The target is a MerR family transcriptional regulator from Bacteroidota.

Target sequence: METDQLIAADKFCTYYNVEYTFVESLEEIGLLETIFVKETQFIHIPELHKIERMLRLHDDLAINAEGIGAVHTLLDQMELMKLEIINLKNKLRFYEERH

Starting binder sequence: MSKDQKKVKKFFKILAEDIKDPEIKKDYERSIKLVDKLFKKLKGDKKAEEFLGNPGGMIILAAFFLLGDEDDDDKYVDKLVDYFQKLN

Co-folded model of the target and the binder:
């Protein structure tokens, strides 16, 4: 595992101006995975993209971590459903044009 | 503009900025305009406005805007007004 893909959790909290308890809450609900190296907690940098939307919702709209979990899960599912609806509409349009 | 209307618009602006898929991004950007029309017609219905300003209301609205099948903005807003007023 390459350590240049890690950020210390305390530096993450300083950079994004969040409390460490928010990181713990996201980890508790399964939205964030961390690792420990010599008793220091680290976040994998590619995970940062996943959580930046959640940080903005938390900071800008005052949604707590549990609410963020629900919002994130439901939005992901609805966006996937929209993409499948588009796919099915394209297949139906193709059938109607040939039939 | 009410406090709740500002919150709902901010929610969709964040979603639009985060999404890369052009069709979903287009839906979220259209949603910002529809929120203005919706709140204009809901003006004075404080329970409906407050509900939409909560995360549950914002998610329900996102489901309508992503998964709904109505291209006429005014007709769609009328359907949504009817729905949210019946919840009260």
């Amino acid at each position: 595992m390459e350590t240049d893909q890690l950020i210390a959790a305390d530096k993450f909290c300083t950079y994004y101006n969040v409390e460490y308890t928010f990181v713990e809450s996201l980890e508790e609900i399964g939205l964030l995975e961390t690792i420990f190296v010599k008793e220091t907690q680290f976040i994998h940098i590619p995970e940062l993209h996943k959580i930046e939307r959640m940080l903005r919702l938390h900071d800008d709209l005052a949604i707590n971590a549990e609410g963020i979990g629900a919002v994130h899960t439901l939005l992901d599912q609805m966006e996937l459903m929209k993409l499948e609806i588009i796919n099915l509409k394209n297949k139906l349009r193709f059938y109607e044009e040939r039939h | 503009m009410s406090k709740d209307q500002k919150k709902v618009k901010k929610f969709f602006k964040i979603l639009a900025e985060d999404i890369k898929d052009p069709e979903i991004k287009k839906d979220y950007e259209r949603s910002i305009k529809l929120v203005d029309k919706l709140f204009k017609k809901l003006k004075g219905d404080k329970k409906a406005e407050e509900f939409l300003g909560n995360p549950g209301g914002m998610i329900i609205l996102a489901a309508f805007f992503l998964l709904g099948d109505e291209d006429d903005d005014d007709k769609y807003v009328d359907k949504l007004v009817d729905y949210f007023q019946k919840l009260n």

All structures and effects on binding described here are computed predictions, not measurements.

P55, in helix 4 of the binder, rests against I63 in a loop of the target. How does P55->I compare with the starting design?

Result: The variant is predicted to bind worse, and the starting design remains the incumbent, the best design so far. The complex cannot be modelled reliably, so the isoleucine's contacts are unknown. Proline's compact ring may set a local backbone shape that isoleucine does not preserve.

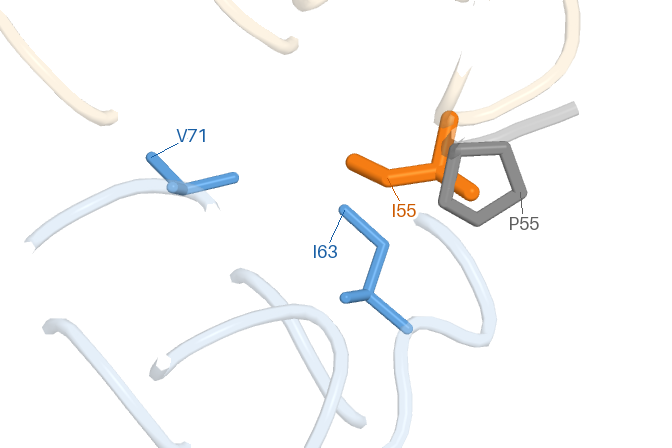
P55->I is shown with the old side chain in gray, the new one in orange, and target residues I63 and V71 in blue. Only one of the repeated predictions is pictured each time, with dashes for its possible hydrogen bonds; the discussion ignores those that don't recur across predictions.

Y28, in binder helix 2, lies against the target's E79 and forms a hydrogen bond with it. What does Y28->K do?

Result: Predicted affinity is lower, and no dependable arrangement of the two chains emerges. Lysine could in principle pair with glutamate, but its charge apparently does not replace the flat ring and well-placed hydroxyl of tyrosine.

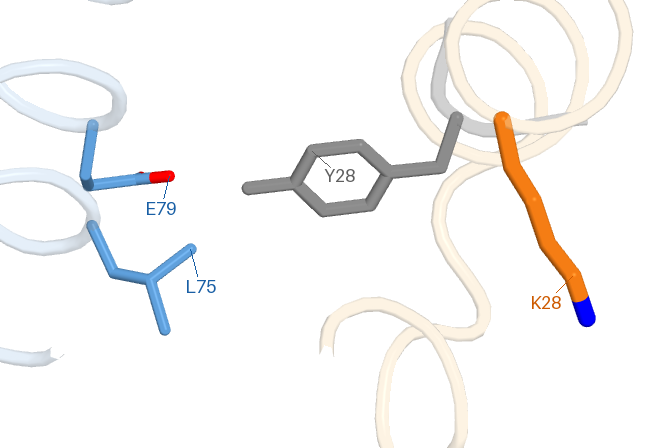
Y28->K is shown with target residues L75 and E79.

I59, in binder helix 4, sits on a hydrophobic patch formed by the target's V71, L74, L75 and M78. How does I59->L fare?

Result: It ranks better and becomes the incumbent. L59 keeps V71, L74 and L75 but gives up M78. Elsewhere, binder D21 gains contact with target L83, while binder F11 and M58 lose target V71 and L61, respectively. Leucine branches farther from the backbone than isoleucine, so the benefit may come from shape, although the contacts alone do not explain it.

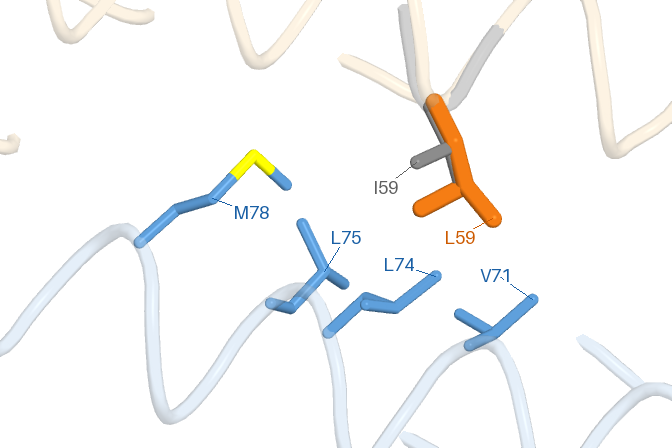
I59->L is shown with target residues V71, L74, L75 and M78.

Farther along binder helix 4, L67 leans on the target's M81 and K82. What is the effect of L67->I?

Result: The substitution is predicted to destabilize the complex and is dropped. I67 retains M81 but loses K82, and the contact between binder D21 and target L83 also disappears. A side chain that branches next to the backbone probably spans this site less well.

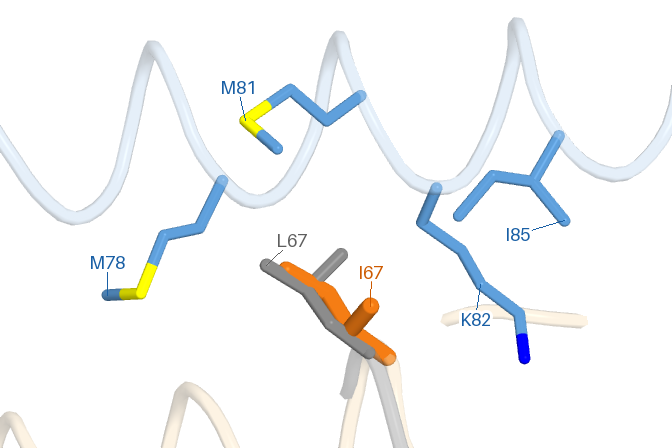
L67->I is shown with target residues M78, M81, K82 and I85.

K20, in the loop between binder helices 1 and 2, only grazes the target's H49. How does K20->P compare with the incumbent?

Result: Predicted binding is stronger, and P20 is carried forward along with L59. The proline also just brushes H49, so the contacts offer no explanation. One possibility is that its restricted backbone holds the loop in a shape suited to the complex.

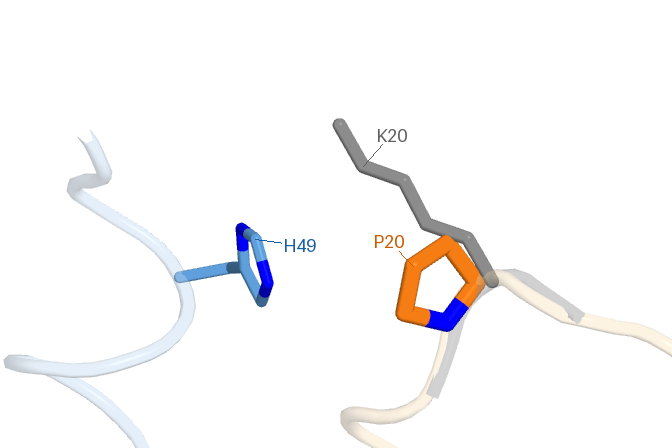
K20->P is shown with target residue H49.

With P20 in place, binder L67 still contacts the target's M81 and K82. What does L67->I do in this background?

Result: It again ranks worse, and leucine stays. As before, I67 reaches M81 but not K82. The same change in two backgrounds supports the inference that leucine's shape matters here, since the two residues are equal in size and similarly hydrophobic.

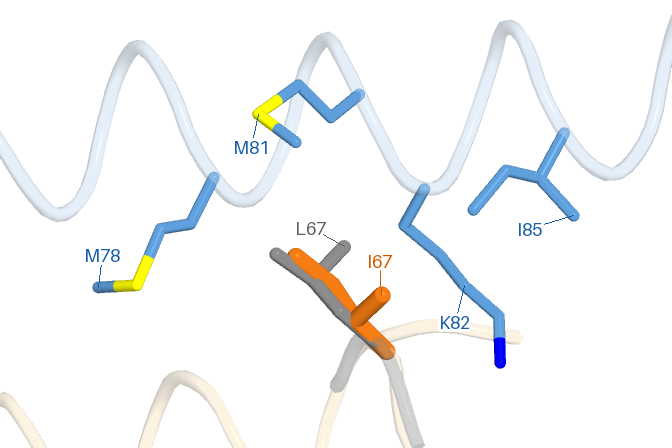
L67->I is shown beside the target's M78, M81, K82 and I85.

K10, in binder helix 1, lies against the target's D60 and L61 and forms a salt bridge with D60. What follows from K10->Y?

Result: The variant is predicted to bind far worse. Y10 still touches both residues, but a hydrogen bond to D60 replaces the salt bridge. Other contacts shift too: binder F11 trades target L75 for V71, and binder I14 trades target R56 for R53. The lost charge pair is a likely cause, perhaps compounded by rearrangement around the bulky ring.

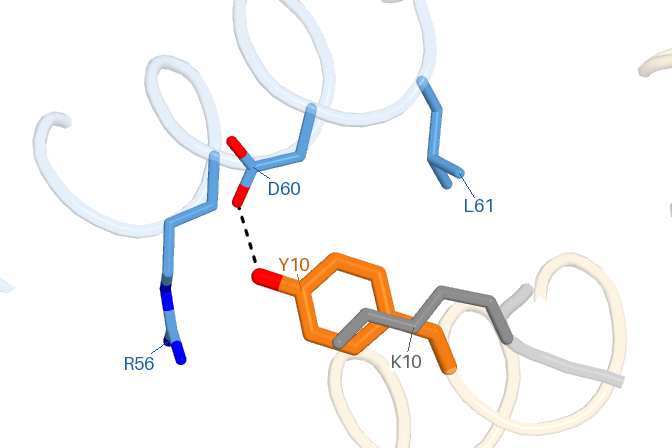
K10->Y is shown with target residues R56, D60 and L61.

One turn earlier in the same binder helix, K7 rests on the target's L61. How does K7->T fare?

Result: Predicted affinity is about the same, and the incumbent keeps K7. The shorter threonine hardly reaches L61, which suggests that this contact contributes little. Unlike K10, this lysine has no salt bridge with the target to lose.

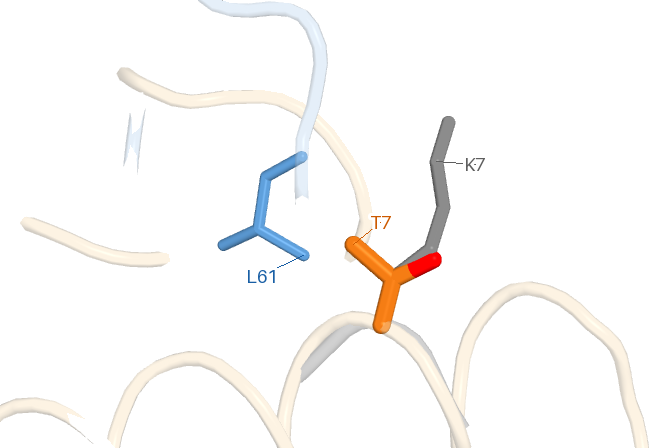
K7->T is shown with target residue L61.

L66, in binder helix 4, presses against the target's M78 and makes a backbone hydrogen bond to its K82. What happens with L66->G?

Result: Predicted binding is far weaker, and the binder cannot be placed on the target with any certainty. Glycine can still form backbone hydrogen bonds, so the likelier problems are the missing hydrophobic side chain and glycine's tendency to loosen a helix.

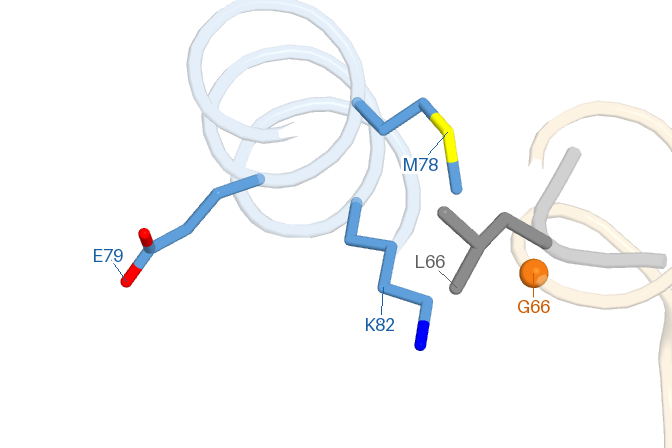
L66->G is shown with target residues M78, E79 and K82.

In the incumbent, I14 of helix 1 is tucked against the target's R56 and L57. What is predicted for I14->K?

Result: This variant ranks far worse and yields no trustworthy model of the complex. Lysine would bring a positive charge close to R56 and remove a branched hydrophobic partner from L57, and either could account for the decline.

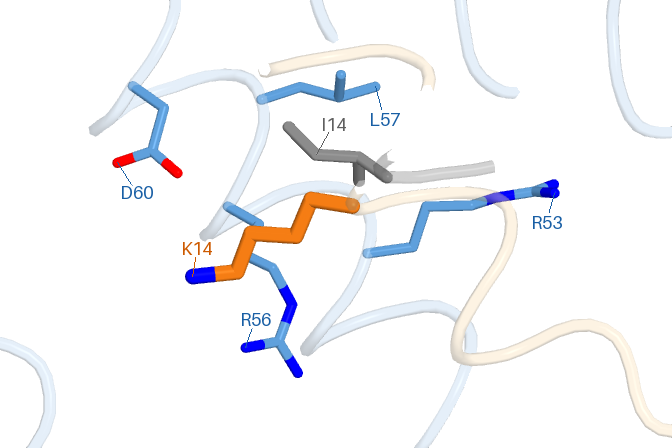
I14->K is overlaid on the earlier design's pose, with target residues R53, R56, L57 and D60.

D21, in a loop of the binder, makes only glancing contact with the target's L83 in the incumbent. How does D21->L compare?

Result: The two rank about equally, so D21 is retained. L21 does settle against L83, forming a hydrophobic pair that brings no clear advantage. The contact may be too exposed to matter, or its benefit may be offset by losing an aspartate that suits the loop.

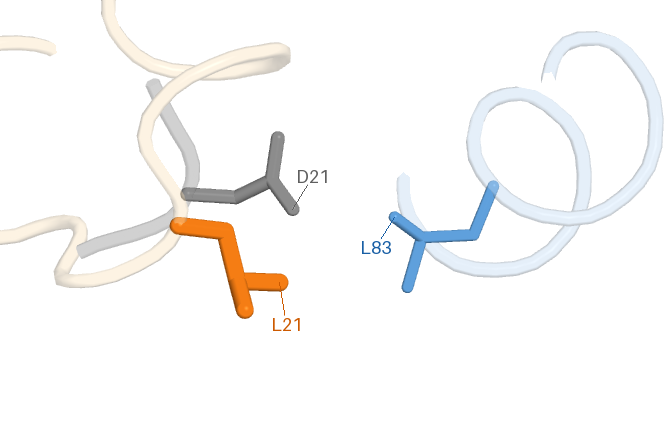
D21->L is shown with target residue L83.

In the same binder loop, I19 lies just within reach of the target's R53 and E79. What does I19->V do?

Result: Predicted binding is essentially unchanged, and the incumbent stands. V19 keeps only a faint contact with E79. Shortening a nonpolar side chain that scarcely engages these charged residues probably removes little of value.

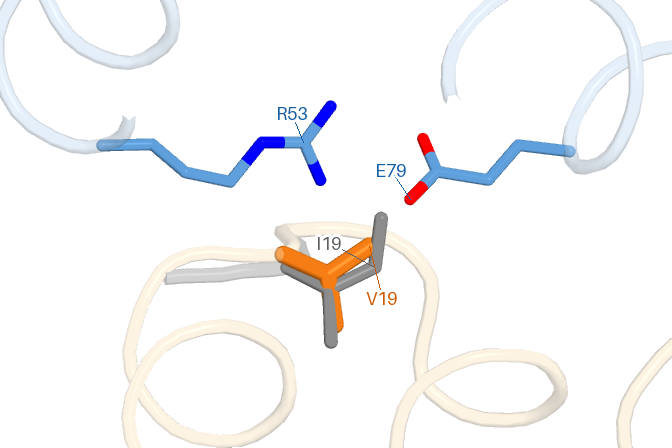
I19->V is shown with target residues R53 and E79.

Binder Y28 continues to lie against the target's E79 and to form a hydrogen bond with it. What is the effect of Y28->S?

Result: The substitution is predicted to destabilize the complex greatly, leaving its geometry uncertain. Serine has a hydroxyl but is probably too short to put it where tyrosine does. Together with the lysine variant, this suggests that the position needs the ring's bulk and reach, and that polarity alone is insufficient.

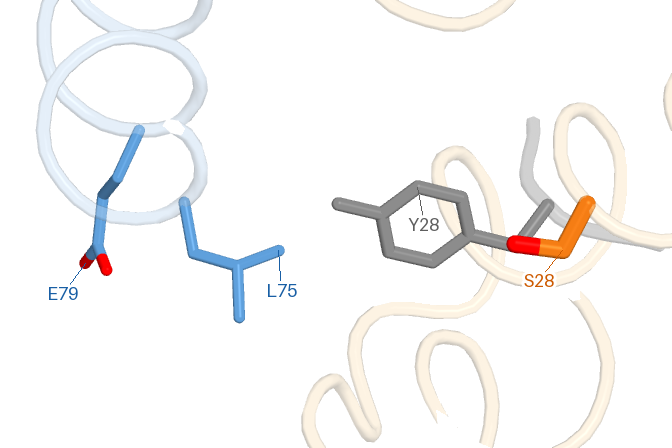
Y28->S is shown with target residues L75 and E79.

Back in binder helix 4, L67 spans the target's M81 and K82. How does L67->Y fare?

Result: Predicted affinity is far lower, and the modelled complex is too uncertain for new contacts to be assigned. Tyrosine's long, rigid side chain may not fit where leucine does. With isoleucine also disfavored, the site appears selective for shape as well as size.

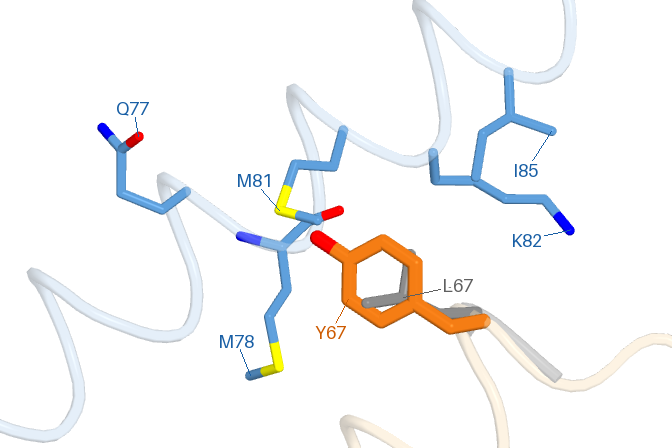
L67->Y is overlaid on the earlier design's pose, with target residues Q77, M78, M81, K82 and I85.

The binder's loop residue I19 still only skims the target's R53 and E79. What happens with I19->E?

Result: The variant is predicted to bind better and becomes the incumbent, carrying I59->L + K20->P + I19->E. E19 forms a salt bridge with R53, although it also sits near the negative charge of E79. Binder I14 gains contact with target R53 and binder I24 with target K82, while binder D18 no longer lies against R53. The new charge pair, which neither isoleucine nor valine can make, plausibly outweighs the repulsion.

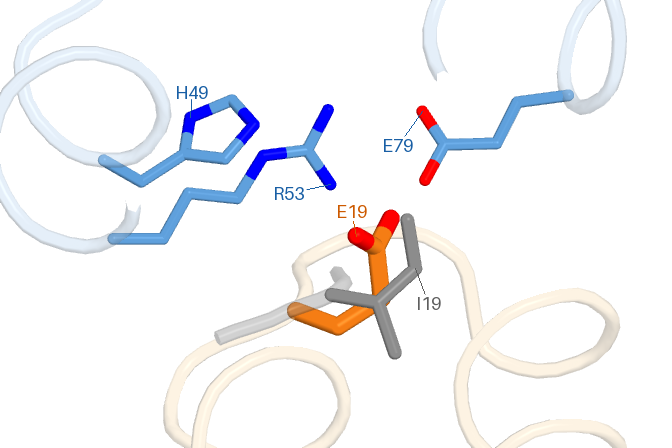
I19->E is shown with target residues H49, R53 and E79.

A63, in binder helix 4, has marginal contact with the target's M78. How does A63->I compare with the incumbent?

Result: It ranks far worse. The isoleucine does pack against M78, and binder L66 gains packing with target E79 and K82, so the contacts do not account for the outcome. The extra bulk may strain the binder's fold or crowd the interface, a reminder that added contact need not mean a better fit.

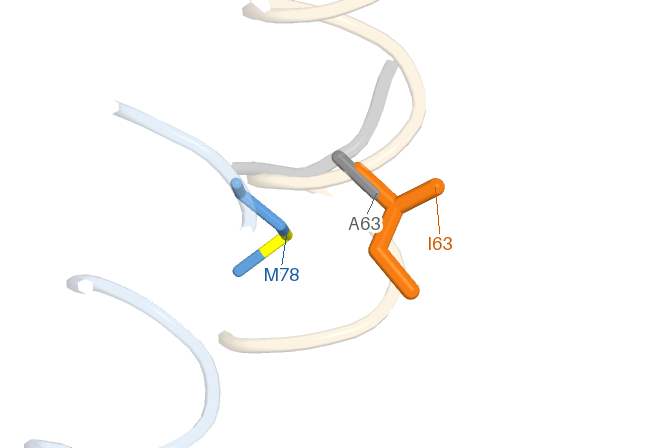
Binder substitution A63->I is shown with target residue M78.

In the incumbent, L15 of helix 1 nestles against the target's R53 and L75. What does L15->S do?

Result: Predicted binding is much weaker. S15 has only slight contact with either residue, although binder A63 now meets target M78. The small polar side chain probably leaves a gap where leucine supplies hydrophobic packing.

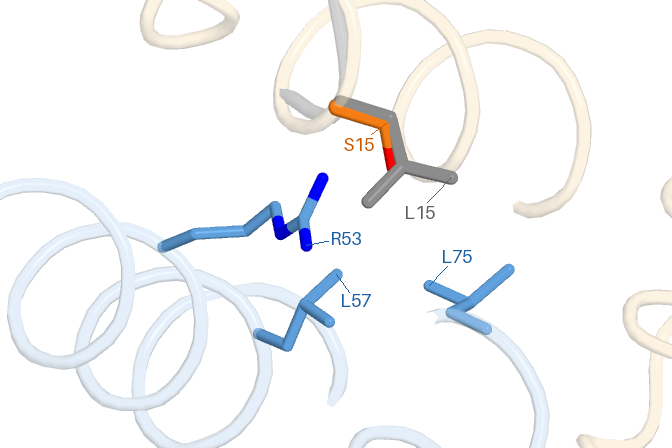
L15->S is shown with target residues R53, L57 and L75.

Starting again from binder L15 and its contacts with target R53 and L75, what is predicted for L15->H?

Result: This variant is also predicted to bind far worse. H15 touches target R53, L57 and L75, and binder F11, A63 and L67 pick up contacts. However, binder E19 loses its salt bridge with R53, and binder P20 and M58 part from target H49 and L61, respectively. Serine and histidine are both more polar than leucine, which points to a need for a hydrophobic side chain, and the ring may also disturb R53.

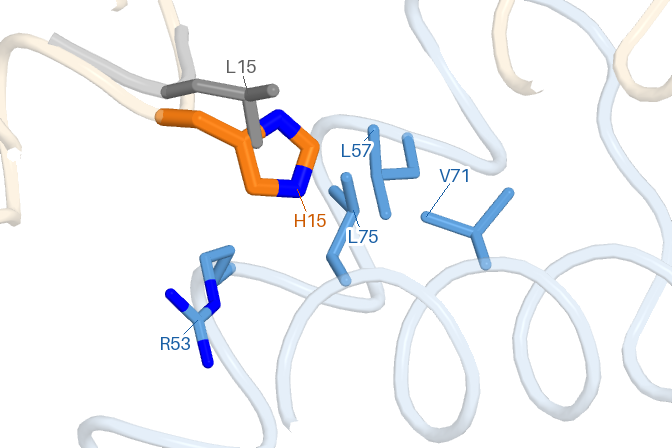
L15->H is shown with target residues R53, L57, V71 and L75.

A62, in binder helix 4, lightly brushes the target's L75 and M78. How does A62->F fare?

Result: Predicted affinity is much lower, and alanine stays. No reliable bound arrangement is found. Although the neighboring target residues are hydrophobic, there is probably too little room between the helices for a phenyl ring.

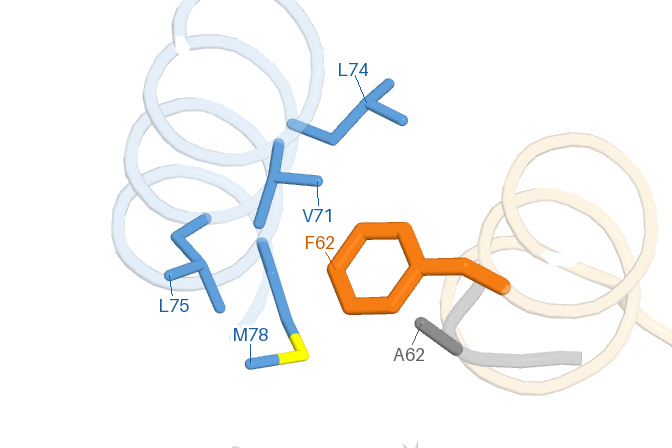
A62->F is shown with target residues V71, L74, L75 and M78.

The best design overall carries I19->E + K20->P + I59->L. It ranks far better than the starting design, and its interface is predicted with confidence.

Final binder sequence: MSKDQKKVKKFFKILAEDEPDPEIKKDYERSIKLVDKLFKKLKGDKKAEEFLGNPGGMLILAAFFLLGDEDDDDKYVDKLVDYFQKLN

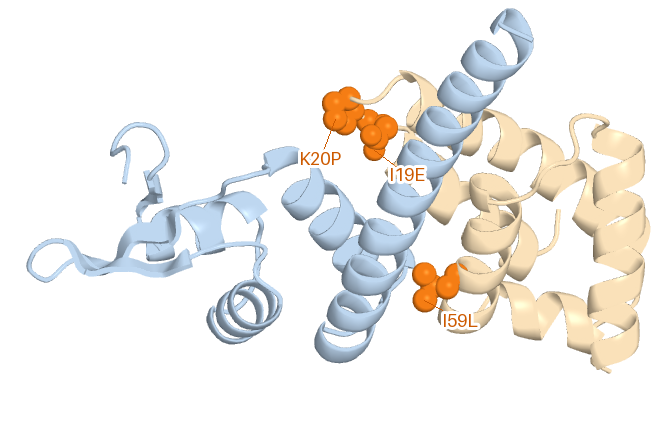
The whole final complex is shown with the target in pale blue, the binder in pale orange, and the side chains that differ from the start as orange spheres.

The predictions favor a binder that covers the target's hydrophobic surface, from L57 and L61 through V71, L74 and L75 to M78 and M81, with closely fitting nonpolar side chains. Binder helix 1 supplies F11, I14 and L15, and helix 4 supplies P55, L59, L66 and L67, although F11's role is inferred from contacts alone. Shape appears to matter: leucine is preferred to isoleucine at both 59 and 67, proline to isoleucine at 55, and alanine to the larger residues tried at 62 and 63.

Around this core, the predictions favor partners for the target's charged residues: lysine at binder position 10 for D60, glutamate at 19 for R53, and tyrosine at 28 for E79. Binder E17, D27 and D69 also form modelled salt bridges with target R56, K82 and K89, respectively, though no variant tests them. Proline is favored at loop position 20, possibly for its rigidity, while positions 7 and 21 tolerate the substitutions tried.

The changes to avoid, according to the predictions, are polar or charged replacements at binder positions 14 and 15, glycine at 66, added bulk at 62, 63 or 67, and loss of the charge at 10 or the tyrosine at 28.